An exposed β-strand poses an awkward chemical problem for a binder. Its backbone offers hydrogen bonds, but water competes for them, and the side chains around them must also be accommodated. On the target studied here, a NUDIX hydrolase from Haloarcula, those side chains were largely polar or charged.

The target sequence was: MVSDGETREDVQDRLERLEQVYGAVTVNQTTYEVDDERYRRVATGSGREGAEVHVVVRNEADDVLVREGERGWTVPRGQIAGEETPEAAAKRIVRENVGVNCVIEDIDSAIITGYCNSDDPSAETVYQLVIVFAADVDEPPSTETDQVRWDAEPSVAGVESVR

The design began from this 72-residue minibinder: GAKILQYGDLLFVVFYDEEEKKYVANIYEKDSSGEFNLVNTIFVKSKEMLMKFLREDYDDPELLEKLKKLIQ

Backbone model:
Amino acid sequence: MVSDGETREDVQDRLERLEQVYGAVTVNQTTYEVDDERYRRVATGSGREGAEVHVVVRNEADDVLVREGERGWTVPRGQIAGEETPEAAAKRIVRENVGVNCVIEDIDSAIITGYCNSDDPSAETVYQLVIVFAADVDEPPSTETDQVRWDAEPSVAGVESVR
Amino acid sequence: GAKILQYGDLLFVVFYDEEEKKYVANIYEKDSSGEFNLVNTIFVKSKEMLMKFLREDYDDPELLEKLKKLIQ
């Protein structure tokens, strides 16, 4: 039985709807060759709403809020849940990841991410949309923690952080 | 190291990532201000797969021939 993962056209349709709301969006593309387990997870188990959200939160000094992740420091990220809007998801994700409130300014970029199955090259590539929001922190500079800090020299851009 | 091809407004940077054990192509496009912006990245296990996705993403025979020579 073939899974029902999103096609490139499905993701393009989501992107077009996003652009109707937010205006023209910078779009990047990434293609990963992944193992069967990760491929199936994208294709069958997690694609209900189809979009992941990353949030670049800045303070008055133009520093970027980051948290400790598996591959080093990263911006807050997570999935859209239920019927929440992308903006509501972004605010929730920031609160959940780093414990602050933010004001969403705009969409910085979108990433069309393709996953091909290295264990089954005949399988169709499945796709996921990543929405990268730009945001400002909604409260005075807060206490940094061992897991959350402000980064004055961020290298995170929508596409660079997805390794 | 990295192998580089500039073709018009496109810049292809191809290398092998030892940490991830994958070939990487980073593709940049020059905007109207003259700055190169990353627009496409491909992470794959072999040169053959790298060319497969480059052929899917770009439809310019001259470019593809140059990329094939660059990657071998």

All structures and outcomes were computed, and none was checked by experiment. In the starting model, the binder's fourth strand paired with target Q29, T31 and E33 through the backbones of V39, T41 and F43, while its first helix lay against the same stretch and target C116. Each mutant carried one swap and was compared with the parent, the best design up to that point.

The first swap was V44A, on the pairing strand, where the binder's valine rested against target E33. In this binder, V44A sharply reduced predicted binding. The mutant had no reliable placement on the target. Valine's compact, branched shape probably both favored the strand and fitted beside the glutamate, and alanine lacked that shape.

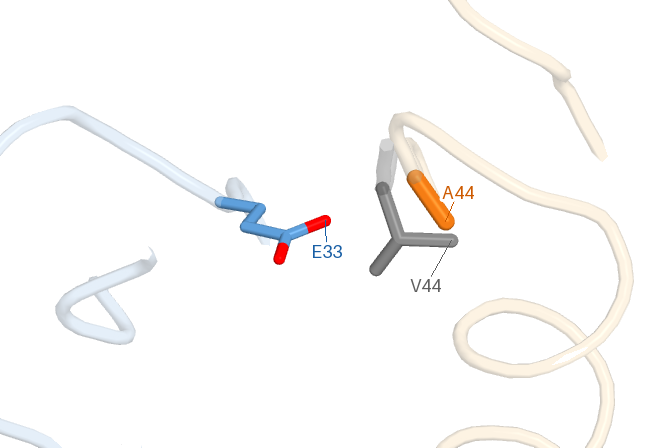
The V44A swap beside target E33, with the old side chain in gray, the new one in orange and target residues in blue. The close-ups each come from a single predicted structure, whose polar contacts are dashed; the text counts only contacts that most of the models share.

V39Q replaced a binder valine whose backbone was hydrogen-bonded to that of target Q29. Following this swap, the binder was predicted to bind far less tightly, and its position became uncertain. Glutamine has the same backbone groups, so the effect was presumably indirect: a β-branched side chain may have helped hold this end of the strand in shape.

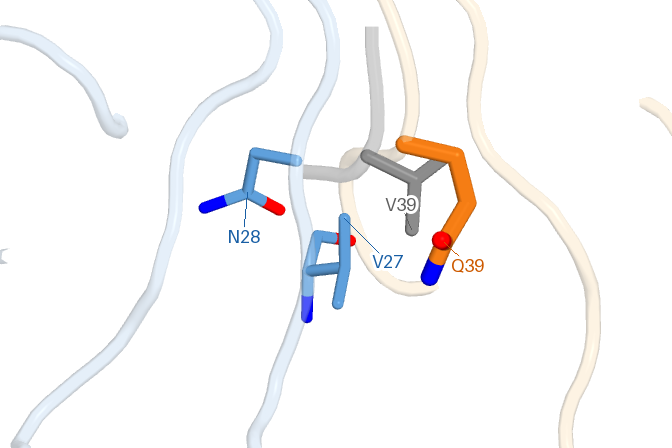
The V39Q swap with target V27 and N28.

V44E put an acid in place of the binder valine that lay against target E33. It seemed from the modelling that this swap was highly unfavorable to binding. No dependable complex emerged. Valine's shape was again lost, and repulsion between neighboring carboxylates may have added to the cost.

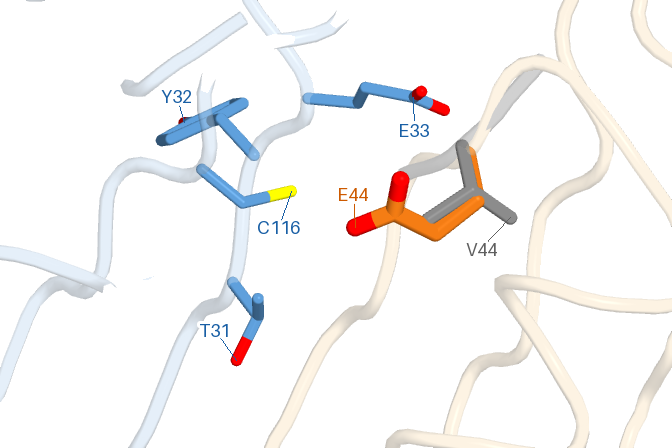
The V44E mutant laid onto the parent's pose, with target T31, Y32, E33 and C116.

M49W altered the binder's first helix, where methionine also leaned on target E33. Computationally, the mutant bound much more poorly than the parent. Its new contacts could not be established, but a rigid indole was plausibly too large for a space that a flexible chain had occupied.

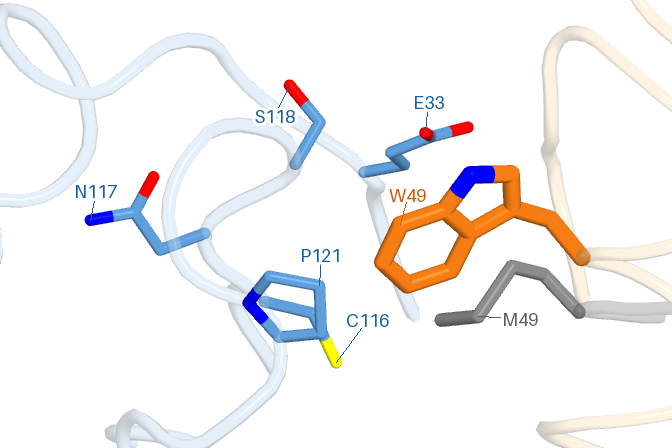
The M49W swap with target E33, C116, N117, S118 and P121.

V44M exchanged the binder valine next to target E33 for a longer hydrophobic residue. The predicted outcome was a less stable complex, although the loss was smaller than with alanine or glutamate. The binding arrangement again remained unresolved. Hydrophobicity alone apparently could not substitute for a short, branched side chain.

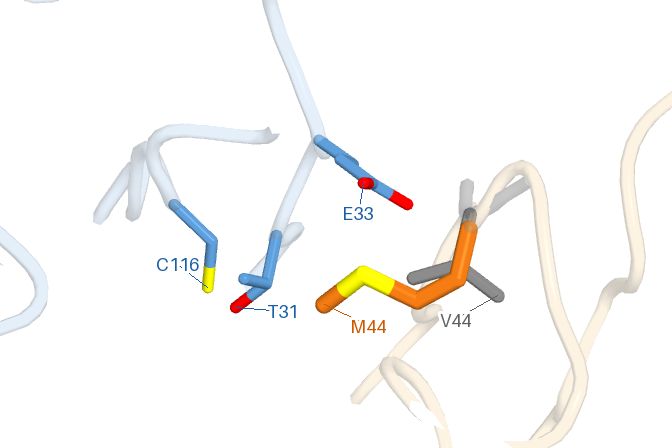
The V44M swap with target T31, E33 and C116.

F43R changed a binder residue whose ring lay on target T30 and Y32 and whose backbone bonded to T31 and E33. For this mutant, binding was expected to be weaker than the parent's. The model could not place it with any certainty. A long, charged chain was probably a poor replacement for a flat ring beside the target's tyrosine.

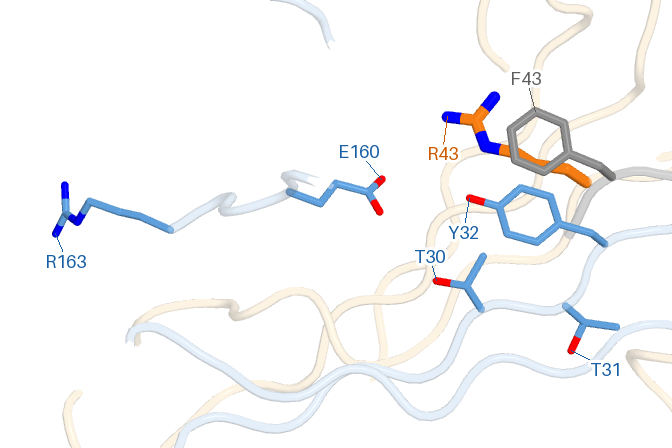
The F43R swap with target T30, T31, Y32, E160 and R163.

L38I moved the branch point of a binder leucine that only grazed target N28. In this binder, the swap did not appreciably alter predicted binding, and it was not retained. Isoleucine brushed N28 just as lightly, suggesting that either isomer could serve at the margin of the interface.

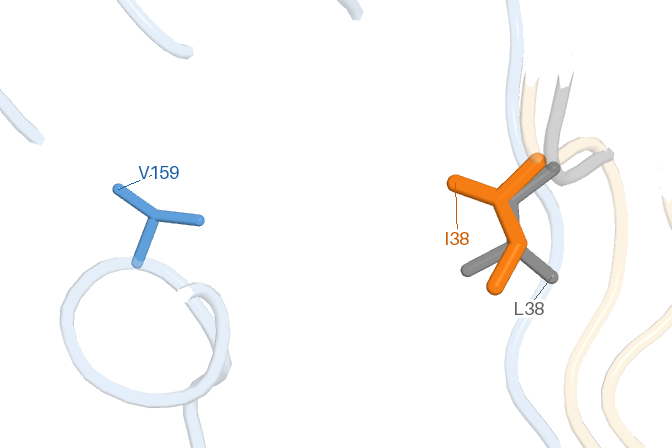
The L38I swap with target V159.

M49Y placed a phenol ring where the binder's methionine met target E33. Following this swap, the binder was predicted to hold the target much less tightly. No credible docked arrangement was found. Together with tryptophan, tyrosine suggested that this helical position had little room for a rigid aromatic group, even one able to donate a hydrogen bond.

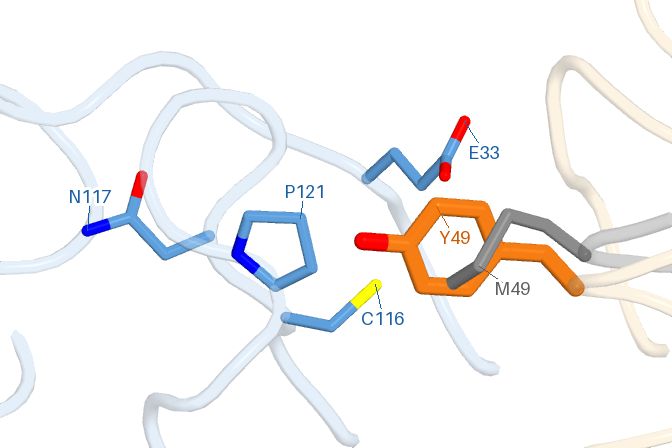
The M49Y swap with target E33, C116, N117 and P121.

N40L replaced the binder asparagine that lay against target Q29 with a hydrocarbon of similar size. The swap appeared strongly unfavorable to computed binding, and left the binder without a settled position. Leucine may have been ill suited to polar, partly solvated surroundings, although no contacts were available to confirm this.

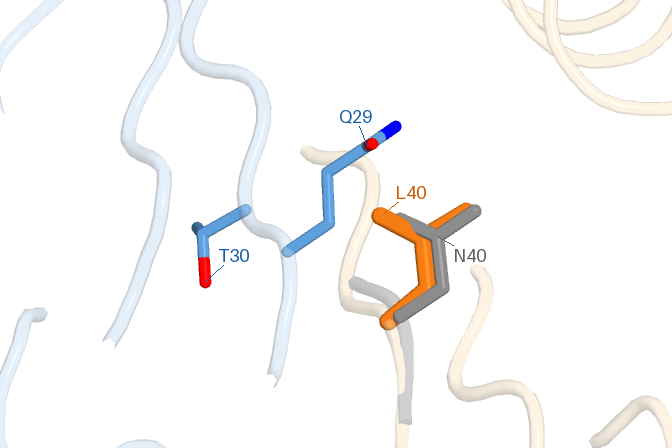
The N40L mutant laid onto the parent's pose, with target Q29 and T30.

E20W removed a glutamate in a binder loop that formed a salt bridge with target R71. Computationally, this mutant compared very unfavorably with the parent. Its placement was unreliable. Losing a negative charge near a basic part of the target was one possible cause, and the bulk of tryptophan was another.

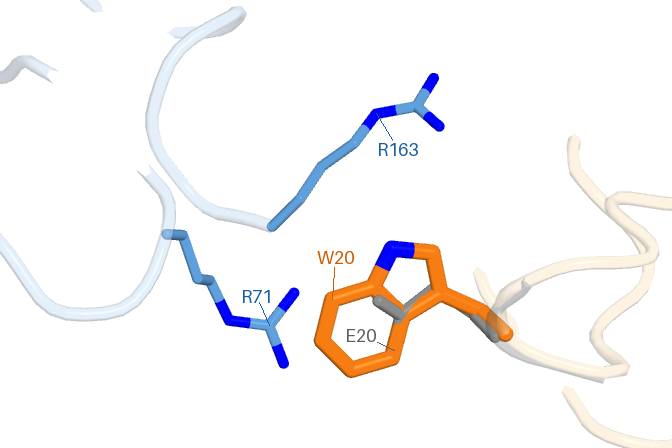
The E20W mutant laid onto the parent's pose, with target R71 and R163.

K45Y lay in the binder loop just beyond the pairing strand. The lysine touched target E33 and S118, hydrogen-bonding to the former through its backbone and also to the latter. The predicted outcome was a more stable complex, and this mutant became the parent. Tyrosine kept the backbone bond and rested on both residues, but lost the hydrogen bond to S118. Its ring may have covered this surface better than a mobile lysine, though the contacts alone did not explain the gain.

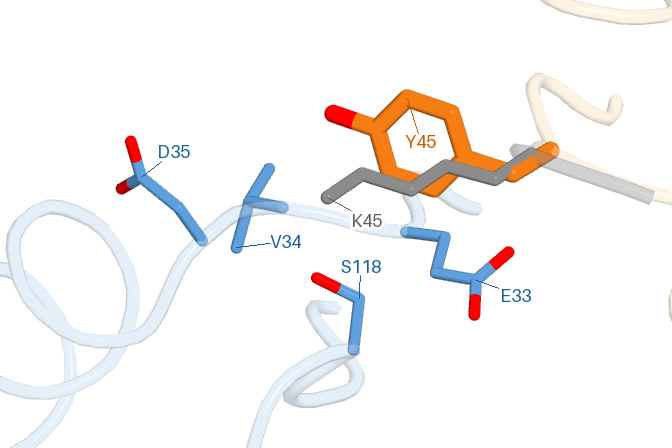
The K45Y swap with target E33, V34, D35 and S118.

E20K reversed the charge of the binder's loop glutamate, which in the new parent had no persistent contact with the target. Binding was expected to be weaker than the parent's. Lysine likewise found no lasting partner, so direct contacts did not account for the loss. Since both swaps here removed an acid, longer-range electrostatics or the loop's own conformation may have mattered.

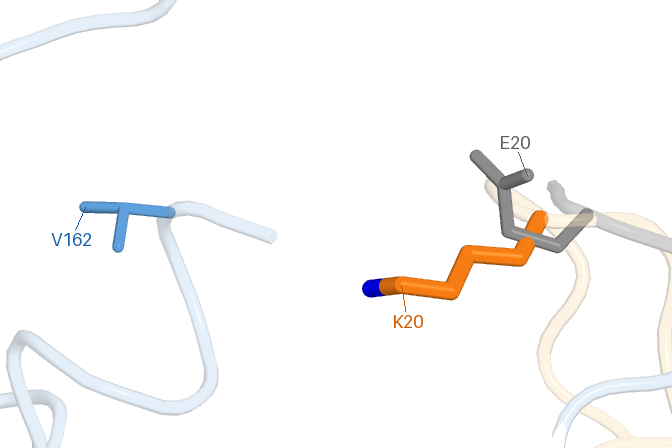
The E20K swap with target V162.

D57M replaced an aspartate on the binder's helix that was hydrogen-bonded to target Q29. In this binder, the swap greatly reduced predicted binding. Methionine made no steady contact in return. The carboxylate had probably tethered the helix to a glutamine already held by the pairing strand, a role that a thioether could hardly fill.

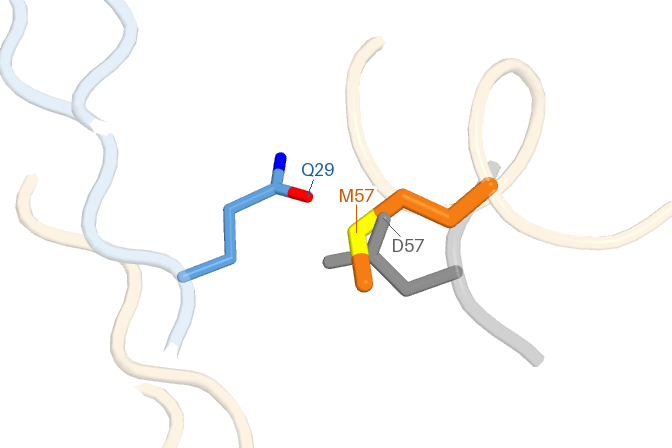
The D57M swap with target Q29.

F53Q put an amide in place of the binder's helical phenylalanine, which sat on target T31 and C116. Following this swap, the binder was predicted to bind more tightly, and K45Y/F53Q became the parent. Glutamine lay against target T31 and T125 and hydrogen-bonded to T125 and Y127. The binder also shifted: its M49 reached target C116 and P121, and its K52 bonded to the backbone of target A123. Meanwhile, binder K22 lost its bond to the backbone of target E33, and binder Y45 left target S118. Removing the bulky ring may have let the helix settle against the target's loop, so the new amide bonds were not necessarily the cause.

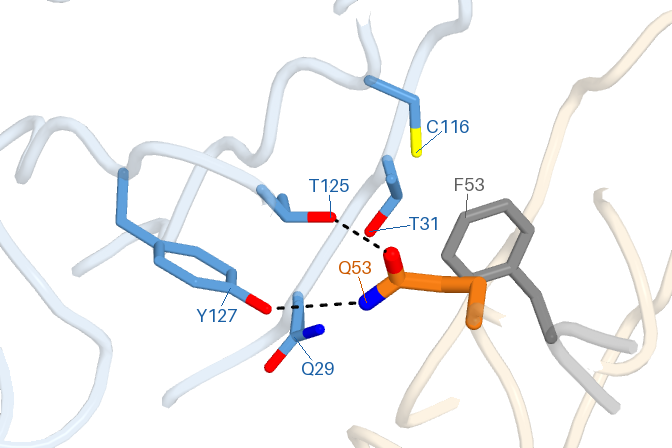
The F53Q swap with target Q29, T31, C116, T125 and Y127.

Q53I made the same binder position nonpolar again, replacing the glutamine that touched target T31 and bonded to T125 and Y127. The swap seemed inconsequential for predicted binding, and glutamine was kept. Isoleucine rested on target T31 and C116 without those hydrogen bonds, and binder E56 lost its own bond to target Y127. Hydrophobic contact may have compensated. Because two such different residues performed alike, being smaller than phenylalanine probably mattered more than polarity.

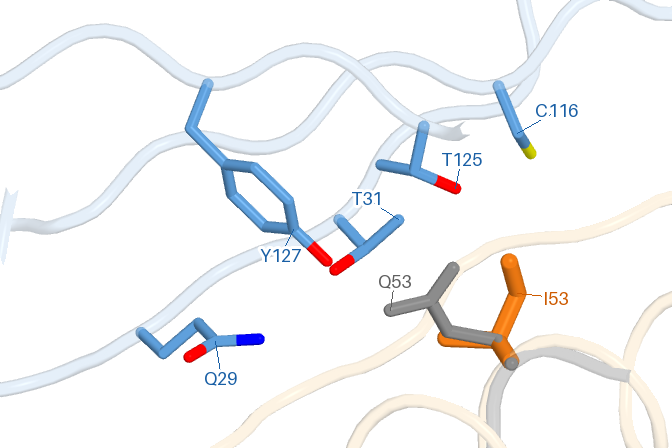
The Q53I swap with target Q29, T31, C116, T125 and Y127.

F43H substituted an imidazole for the binder's phenyl ring over target T30 and Y32. Computationally, the mutant bound comparably to the parent, which remained unchanged. Histidine lost touch with T30 but preserved the contact with Y32 and the backbone bonds to T31 and E33. Set beside the arginine result from an earlier parent, this suggested that a flat ring against Y32 was the useful feature.

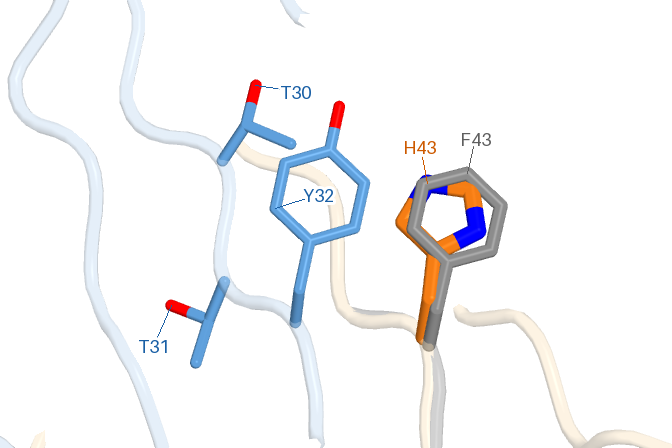
The F43H swap with target T30, T31 and Y32.

N40S shortened the binder asparagine lying against target Q29. The swap left the predicted stability of the complex essentially unchanged and was not carried forward. Serine only skimmed Q29, while binder E56 exchanged its bond to target Y127 for one to the backbone of T125. Given the earlier leucine result, a small polar side chain appeared more important here than close contact.

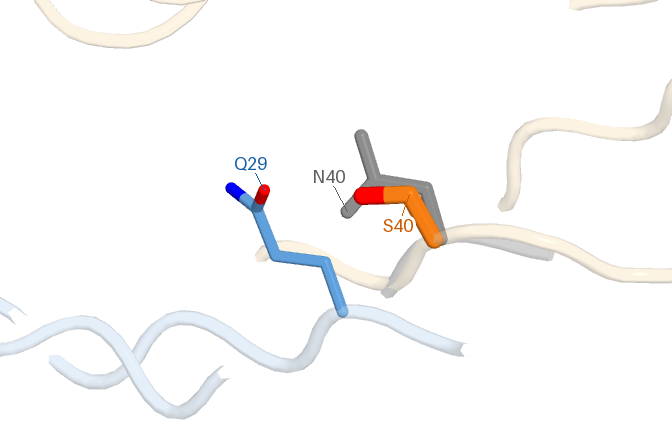
The N40S swap with target Q29.

K52R replaced the binder's helical lysine, which was hydrogen-bonded to the backbone of target A123. For this mutant, binding was expected to be on par with the parent's, and lysine stayed. Arginine bonded to the backbones of target P121 and A123 and also to T125, while binder Q53 no longer packed against T125. That loss, or the cost of desolvating and ordering the guanidinium group, may have offset the added bonds.

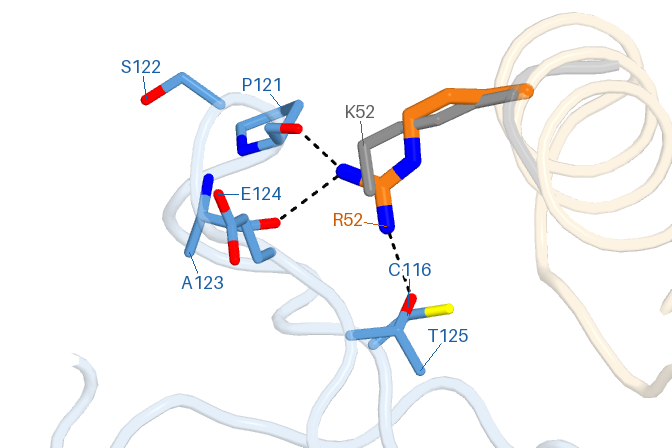
The K52R swap with target C116, P121, S122, A123, E124 and T125.

The best design overall was therefore K45Y/F53Q, which had a confidently modelled interface and was predicted to bind far better than the starting binder.

Its sequence was: GAKILQYGDLLFVVFYDEEEKKYVANIYEKDSSGEFNLVNTIFVYSKEMLMKQLREDYDDPELLEKLKKLIQ

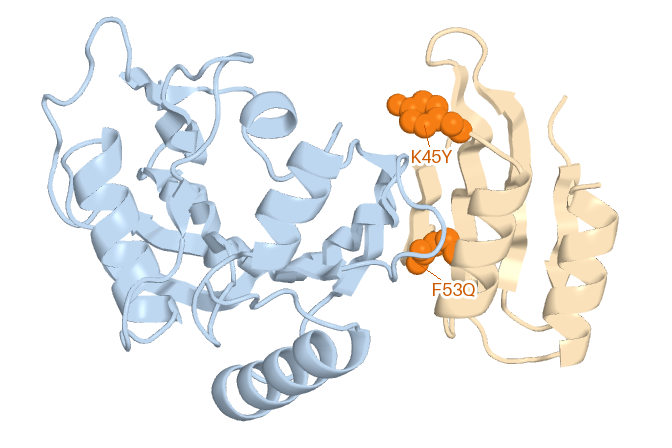
The whole final complex, with the target in pale blue, the binder in pale orange and the side chains that differ from the start as orange spheres.

Taken together, the predictions favored a binder that paired with target Q29, T31 and E33 through the backbones of its residues 39, 41 and 43. Along that strand, they favored valine at 39 and 44, a small polar residue at 40, and a flat ring, phenylalanine or histidine, at 43 against target Y32. Just beyond it, tyrosine at 45 was preferred to lysine beside target E33.

On the binder's helix, they favored flexible methionine at 49 and aspartate at 57 to bond with target Q29. Glutamine or isoleucine suited position 53 better than phenylalanine, and either lysine or arginine served at 52, facing the target loop around A123. Glutamate was best kept at binder position 20, even without a lasting contact.

The changes to avoid were aromatic bulk at 49, alanine or long unbranched chains at 44, glutamine at 39, leucine at 40, arginine at 43, and loss of the acids at 20 and 57. In these models, a well-fitting shape around the paired strand appeared to count for more than added hydrophobicity or extra hydrogen bonds.